Interviewer: What surface does the binder cover?

Designer: A patch of helix and neighbouring strands on an AraC family transcriptional regulator from Caballeronia insecticola, possibly just one domain of it. All structures and binding effects here are computed predictions, not experimental findings.

Interviewer: The target sequence is: MASFTTFTQRPSINDMRLSIFALDGVFDTGLTALLDTFATANELAALQGFDAAPVEVNLVGVRRRVRTALGFSAMVEPLSAVRQPDWVVVPARHAN

The starting nanobody, numbered sequentially along its chain, is: EVQLQASGGGLVQPGGSLRLSCAASGIDFRFARTSWYRQAPGKQREVVATIYPYAFLIYQDSVEGRFTISRDMAKNTVYLQMNSLKPEDTAVYFCNARRAALGLPEYWGQGTQVTVSS

Predicted structure:
């Protein structure tokens, strides 16, 4: 799960913003593994009594729809709809 | 203890609409993968639509454009809006939920009958 090391003087963990930037052809397994990983971390934090989720996750793309490598159509947020992230992850995709 | 309650089925004419609801207790839909499945008589249960955490949505090809999966976080409820219904959509519909963590069991609601006939 989260491999990040917390540095002193950082804001609360609910200030970490992660955007997952899905491009057409994205491998379904990579995308869903990321979604599941951060959802698990946030659920575990809630179960342990923390007041806020450690990571704010947004699934974003160039357009509102993304076609995955397996051919599914996925809905994502446009880049203009999310606040500037602290981290961006671009999951692997099928090249041409 | 996780409990899922599916409701909203009924009899409707072709071209009609229904909205199914799946209310949950004991599981937080913010962090769960939730799916609607259907099973027609004599056929295997098949997935219709899935909503992942953070609003990633997947639809079966035969329902894309006609069905919409959504959720209401305040009510911890997932919906399936079914428009332009066809006789081929006749089935018992089930909701299913899975926590994101690997190895955890999945949970099933009781089925709700949807019948599309003239």
């Amino acid at each position: 799960m989260a491999s990040f090391t917390t540095f002193t003087q950082r804001p609360s963990i609910n200030d970490m913003r992660l955007s997952i930037f899905a491009l057409d052809g994205v491998f379904d397994t990579g995308l869903t593994a990321l979604l599941d990983t951060f959802a698990t971390a946030n659920e575990l934090a809630a179960l342990q009594g923390f007041d806020a989720a450690p990571v704010e996750v947004n699934l974003v793309g160039v357009r509102r729809r993304v076609r995955t490598a397996l051919g599914f159509s996925a809905m994502v947020e446009p880049l203009s709809a999310v606040r500037q992230p602290d981290w961006v992850v671009v999951p692997a995709r099928h090249a041409n | 203890e996780v409990q899922l309650q599916a409701s909203g089925g009924g009899l409707v004419q072709p071209g009609g609409s229904l909205r199914l609801s799946c209310a949950a207790s004991g599981i937080d839909f913010r962090f769960a993968r939730t799916s609607w499945y259907r099973q027609a008589p004599g056929k295997q249960r098949e997935v219709v639509a899935t909503i992942y955490p953070y609003a990633f949505l997947i639809y079966q090809d035969s329902v894309e454009g006609r069905f919409t999966i959504s959720r209401d976080m305040a009510k911890n409820t997932v919906y399936l809006q079914m428009n332009s219904l066809k006789p081929e959509d006749t089935a018992v519909y089930f909701c299913n939920a899975r926590r994101a963590a690997l190895g955890l069991p999945e949970y099933w609601g009781q089925g709700t009958q949807v019948t599309v006939s003239s």

What does F31Y+R98Y do?

Designer: It scores above the start and becomes the reference. The start has no reliable pose, but now Tyr31 in the binder's CDR1 rests against target Asn42 and Glu43, polar neighbours that may suit its hydroxyl. Tyr98 in CDR3 makes no lasting contact, though either substitution could be responsible.

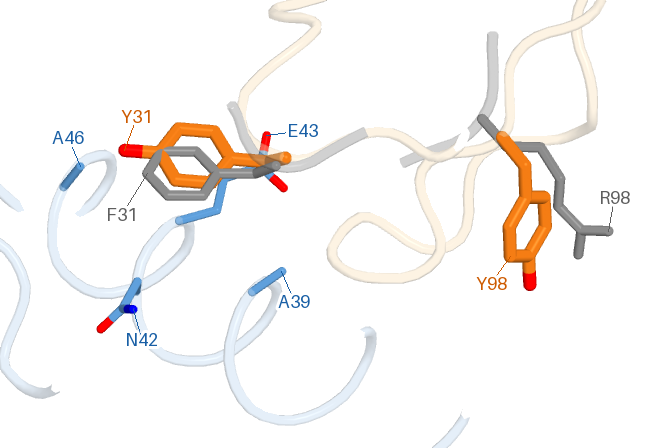
F31Y+R98Y near target Asn42 and Glu43, with old side chains gray, new ones orange and target residues blue. Throughout, dashed lines are the polar contacts of just the one model drawn; some don't hold up in repeat predictions, and the text doesn't count them.

Interviewer: What about Y54W+R99F?

Designer: It is inferior by the score, and the model cannot place it confidently. In the reference, CDR2's Tyr54 touches target Phe38, Ala39 and Val57 and hydrogen-bonds to Asn42, while CDR3's Arg99 forms a salt bridge with Glu43. Tryptophan lacks the hydroxyl and phenylalanine the charge.

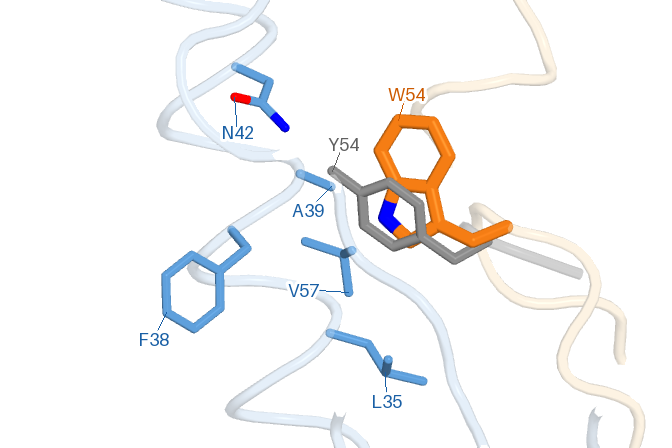
Y54W laid onto the earlier pose, near target Phe38, Ala39, Asn42 and Val57.

Interviewer: And Y59V+R99I?

Designer: That is predicted to diminish binding greatly, again leaving no dependable pose. CDR2's Tyr59 only grazes target Phe72 and Ser73 in the reference, so I suspect the loss of Arg99's charge, although the pair cannot be separated.

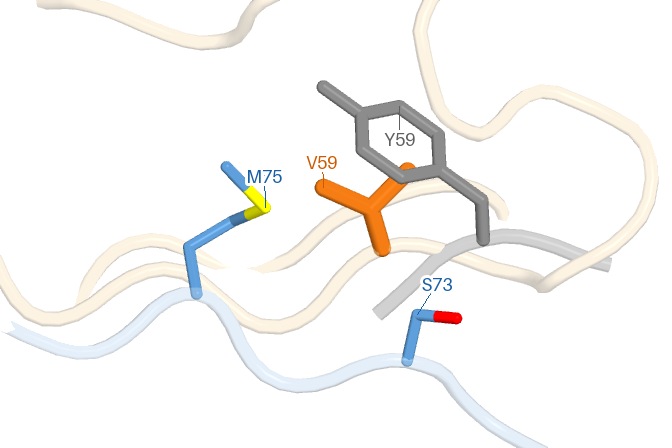
Y59V near target Ser73 and Met75.

Interviewer: How does F56T+A100P fare?

Designer: It scores far above the reference and replaces it. In CDR2, Phe56 touches target Leu31, Thr32, Leu35, Leu59 and Ala74; Thr56 keeps only Leu35 and Leu59. In CDR3, Pro100 brushes Asp36 and Thr40, where alanine has no steady contact. Binder Val47 gains target Phe72, and Tyr54 trades its Asn42 hydrogen bond for one to Leu35's backbone. Perhaps the smaller residue lets CDR2 settle, or proline stiffens CDR3.

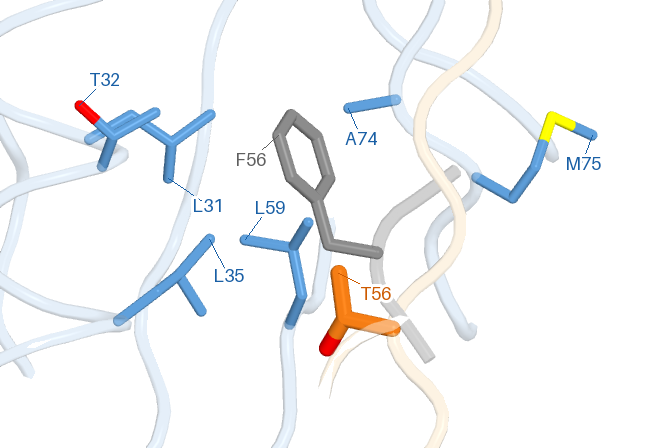
F56T among target Leu31, Leu35, Leu59 and Ala74.

Interviewer: What comes of Y52F+L104G+P105T?

Designer: It is superior by the score, so these substitutions are carried forward too. In CDR2, Tyr52 touches target Leu35, whereas Phe52 also reaches Thr32, plausibly fitting this greasy spot better without a hydroxyl. CDR3 positions 104 and 105 make no stable contact before or after, but could affect loop shape. Binder Arg33 now leans on Asp36, Tyr54 regains its Asn42 bond, and Thr56 leaves Leu35.

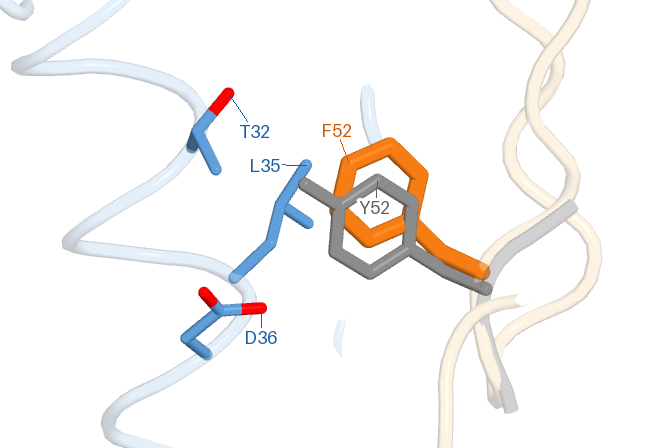
Y52F beside target Thr32, Leu35 and Asp36.

Interviewer: What happens with Y31H+R99K?

Designer: It is much less likely to bind, by the model. His31 keeps target Glu43 but loses Asn42. Lys99 preserves the Glu43 salt bridge without arginine's packing, and binder Leu102 leaves target Leu44. A positive charge at 99 is apparently not enough to sustain this variant.

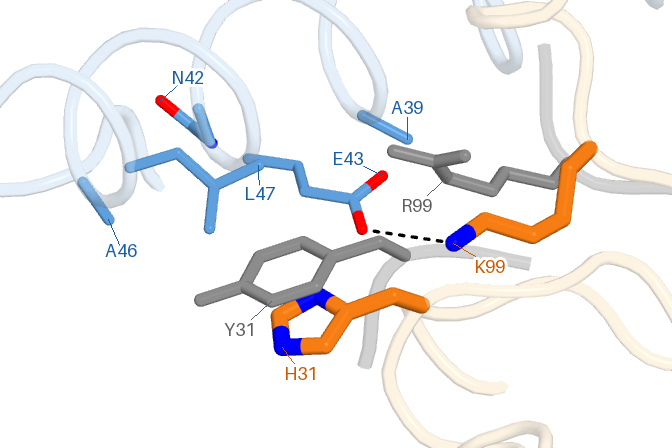
Y31H+R99K near target Asn42 and Glu43.

Interviewer: Take Y31M+A101P+L102M.

Designer: It scores far below the reference, with no trustworthy pose. Besides removing Tyr31's ring, it alters CDR3's Ala101, which sits against target Thr40 and Glu43, and Leu102, which meets Leu44. Proline might distort that stretch, but any of the three could matter.

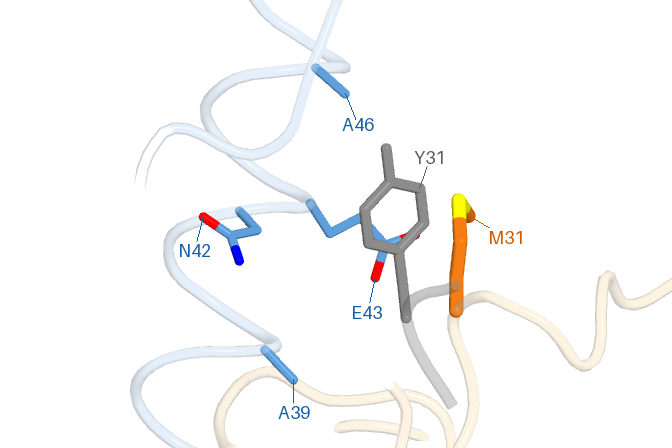
Y31M laid onto the earlier pose, near target Asn42 and Glu43.

Interviewer: How about Y54S+I58F?

Designer: It scores about level, so the reference stays. Ser54 keeps target Val57 but gives up tyrosine's hydrogen bonds to Asn42 and the backbone of Phe38 and Ala39. In CDR2, Phe58 touches Leu31 and Ala74, where isoleucine touches Phe72 and Ala74, and Thr56 regains Leu35. Either the new packing compensates or Tyr54's bonds count for less than they appear to.

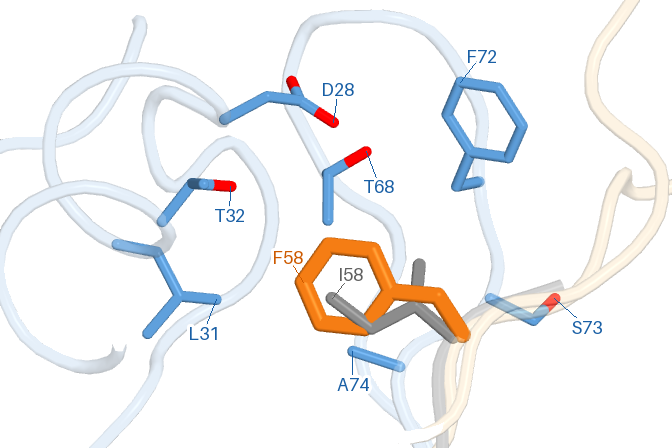
I58F near target Leu31, Phe72 and Ala74.

Interviewer: And Y54R+Y59D?

Designer: Predicted binding is essentially unchanged, and the reference stands. The pose shifts, with Arg54 hydrogen-bonding to target Asn58 and Val57's backbone. Asp59 touches Phe72, losing Tyr59's backbone bond to Ser73 and its contact with Met75. The backbone bond to Met75 passes from binder Leu57 to Thr56, suggesting that CDR2 can pair with this strand in another register.

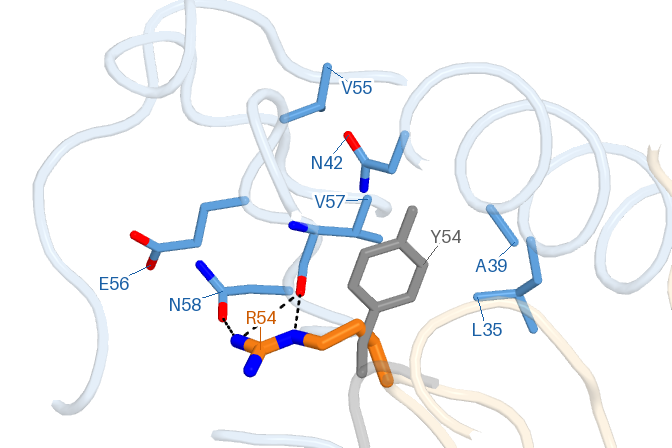
Y54R near target Val57 and Asn58.

Interviewer: What does L57F+P100E give?

Designer: A design far inferior by the score. Phe57 retains leucine's backbone bond and packing with target Met75. Glu100, however, puts a negative charge beside target Asp36, where proline simply rests. Repulsion is a plausible cause, and Tyr54's bond to Asn42 also disappears.

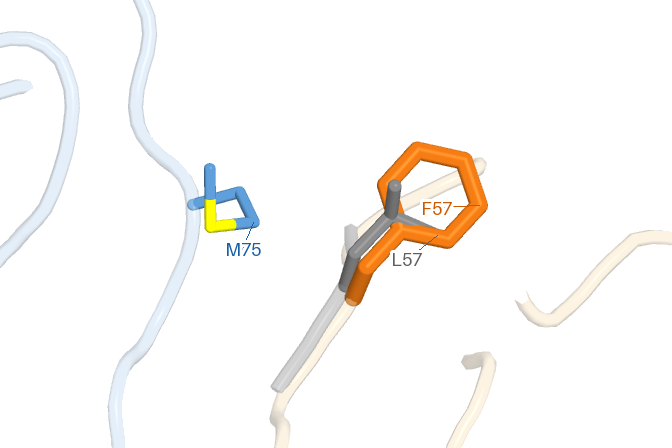
L57F beside target Met75.

Interviewer: What of Y59F+P100G+L102E?

Designer: It is predicted to diminish binding sharply. Phe59 touches target Phe72 instead of Ser73 and Met75. Gly100 leaves Asp36 and only skims Thr40, while Glu102 loses Leu44. Glycine may loosen CDR3, and a carboxylate is a poor partner for leucine.

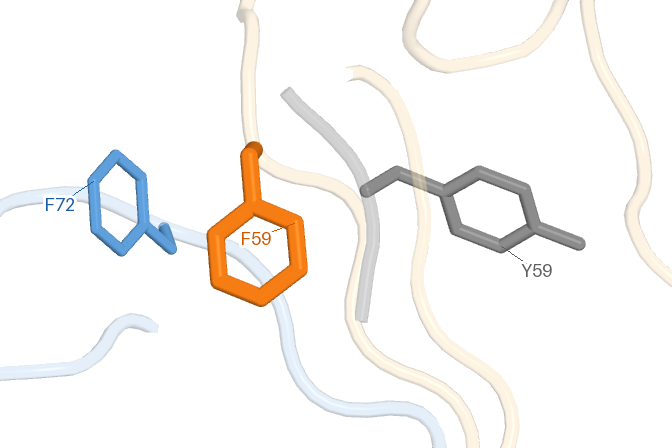
Y59F near target Phe72, with the old binder laid onto the new pose.

Interviewer: How does R99M+A101Q do?

Designer: It scores far below the reference. Met99 cannot form the salt bridge and hardly reaches target Glu43. Gln101 hydrogen-bonds to Glu43 but loses alanine's contact with Thr40, and Leu102 slips off Leu44. The new neutral bond seems unable to offset these losses.

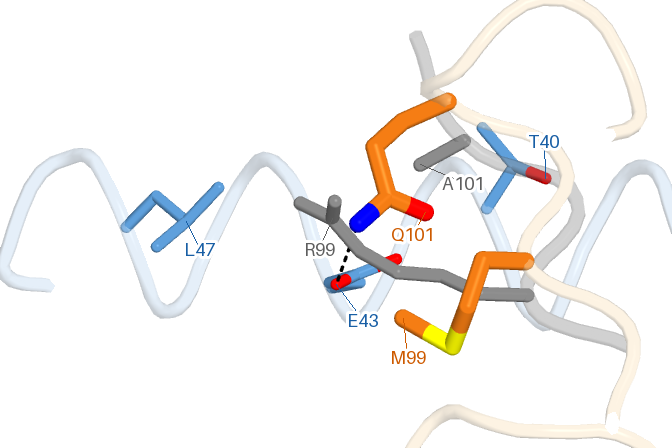
R99M+A101Q near target Thr40 and Glu43.

Interviewer: And Y31P+R99E?

Designer: The model finds it far less likely to bind and settles on no pose. Both original residues touch target Glu43. Proline removes the aromatic ring, and glutamate would presumably turn attraction into repulsion.

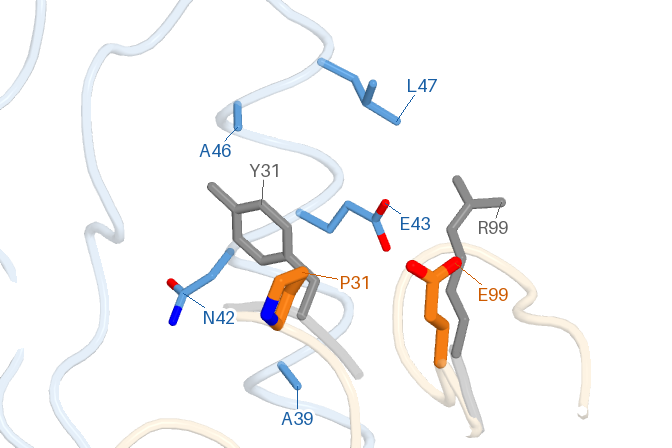
Y31P+R99E laid onto the earlier pose, near target Asn42 and Glu43.

Interviewer: What about Y31K+F52R?

Designer: It is greatly inferior by the score, and its placement is uncertain. Lysine replaces the ring lying on target Asn42 and Glu43, while arginine brings charge to where Phe52 meets Thr32 and Leu35, probably a costly place to bury it.

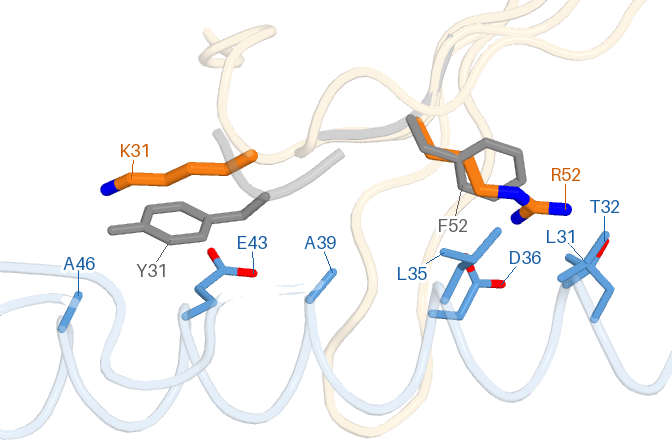
Y31K+F52R laid onto the earlier pose, near target Thr32, Leu35 and Glu43.

Interviewer: Suppose it is Y31K+P100K.

Designer: That scores far below the reference. Lys31 touches target Glu43 but not Asn42, and Lys100 leaves Asp36, just brushing Thr37 and Thr40. Neither forms a salt bridge, so adding positive charge near an acidic surface seems no replacement for fit.

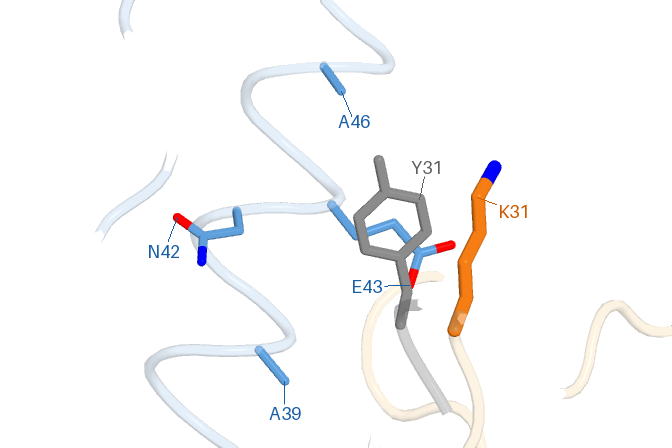
Y31K near target Asn42 and Glu43.

Interviewer: What follows from T56L+Y59V+R99H?

Designer: It is predicted to diminish binding substantially. Leu56 trades target Leu59 for Leu31, Leu35 and Ala74, but Val59 loses Ser73 and Met75, and Leu57's backbone bond to Met75 goes too. His99 offers Glu43 a hydrogen bond in place of the salt bridge. Bulk at 56 might push CDR2 off the strand, though this round cannot isolate that.

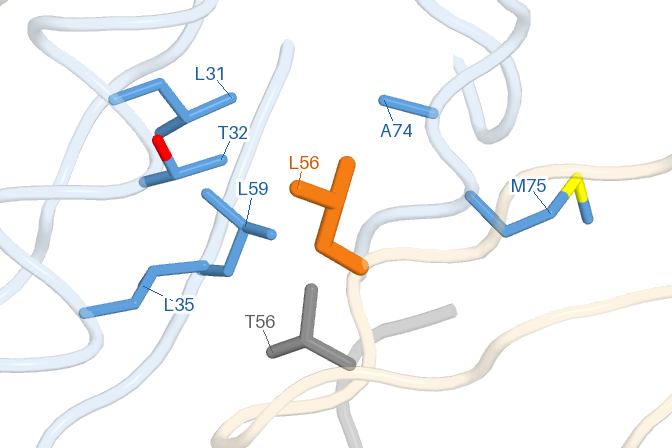
T56L among target Leu31, Leu35, Leu59 and Ala74.

Interviewer: And Y31N+R33Y?

Designer: It is far less likely to bind, by the model, and has no convincing pose. Asparagine offers less surface than Tyr31 to target Asn42 and Glu43, and tyrosine cannot reproduce the salt bridge between CDR1's Arg33 and target Asp36.

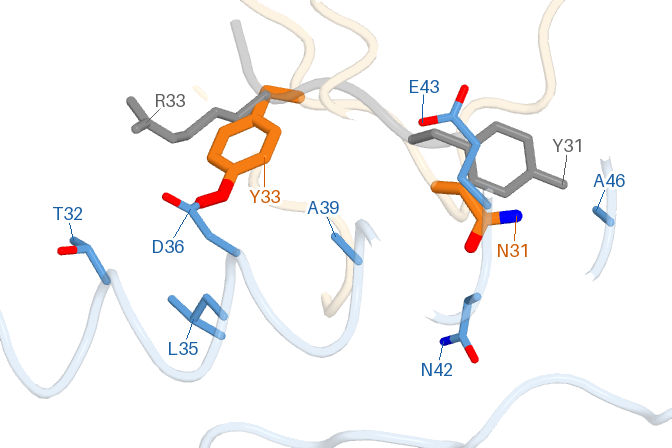
Y31N+R33Y laid onto the earlier pose, near target Asp36, Asn42 and Glu43.

Interviewer: Which design is best overall?

Designer: The one from round five, carrying F31Y+Y52F+F56T+R98Y+A100P+L104G+P105T. It scores far above the start and has a confidently predicted interface.

Its sequence is: EVQLQASGGGLVQPGGSLRLSCAASGIDFRYARTSWYRQAPGKQREVVATIFPYATLIYQDSVEGRFTISRDMAKNTVYLQMNSLKPEDTAVYFCNAYRPALGGTEYWGQGTQVTVSS

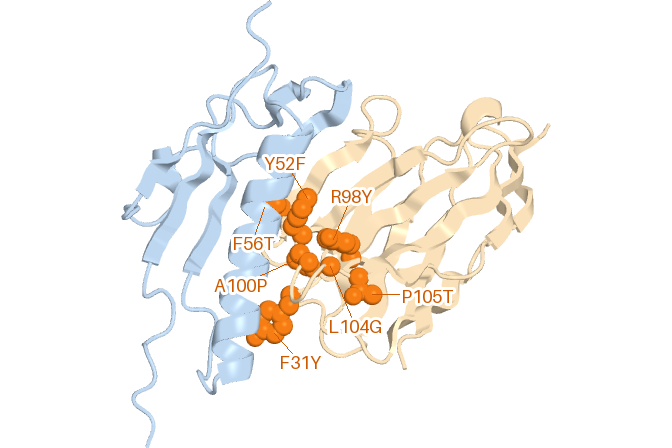
The final complex, target pale blue and binder pale orange, with side chains that differ from the start as orange spheres.

Interviewer: So what does this target want from a binder?

Designer: On the helix, the predictions favor arginines at binder positions 33 and 99 facing target Asp36 and Glu43, tyrosine at 31 against Asn42 and Glu43, and phenylalanine at 52 against Thr32 and Leu35. They favor a small threonine at 56, and Pro100, Ala101 and Leu102 lying along target Asp36, Thr40 and Leu44.

On the strands, binder Leu57 and Tyr59 make backbone bonds with target Met75 and Ser73. Ile58 and the framework's Val47 and Gln60 cover Phe72, while framework Asp61 and Glu64 form salt bridges with target Arg67 and Arg65. Positions 54, 58 and 59 tolerate some paired changes.

The predictions argue against replacing Tyr31, Arg99 or Pro100, putting acids near target Asp36 or Glu43, and charging binder positions 52 or 102. Since every round combines substitutions, each of these preferences remains an inference.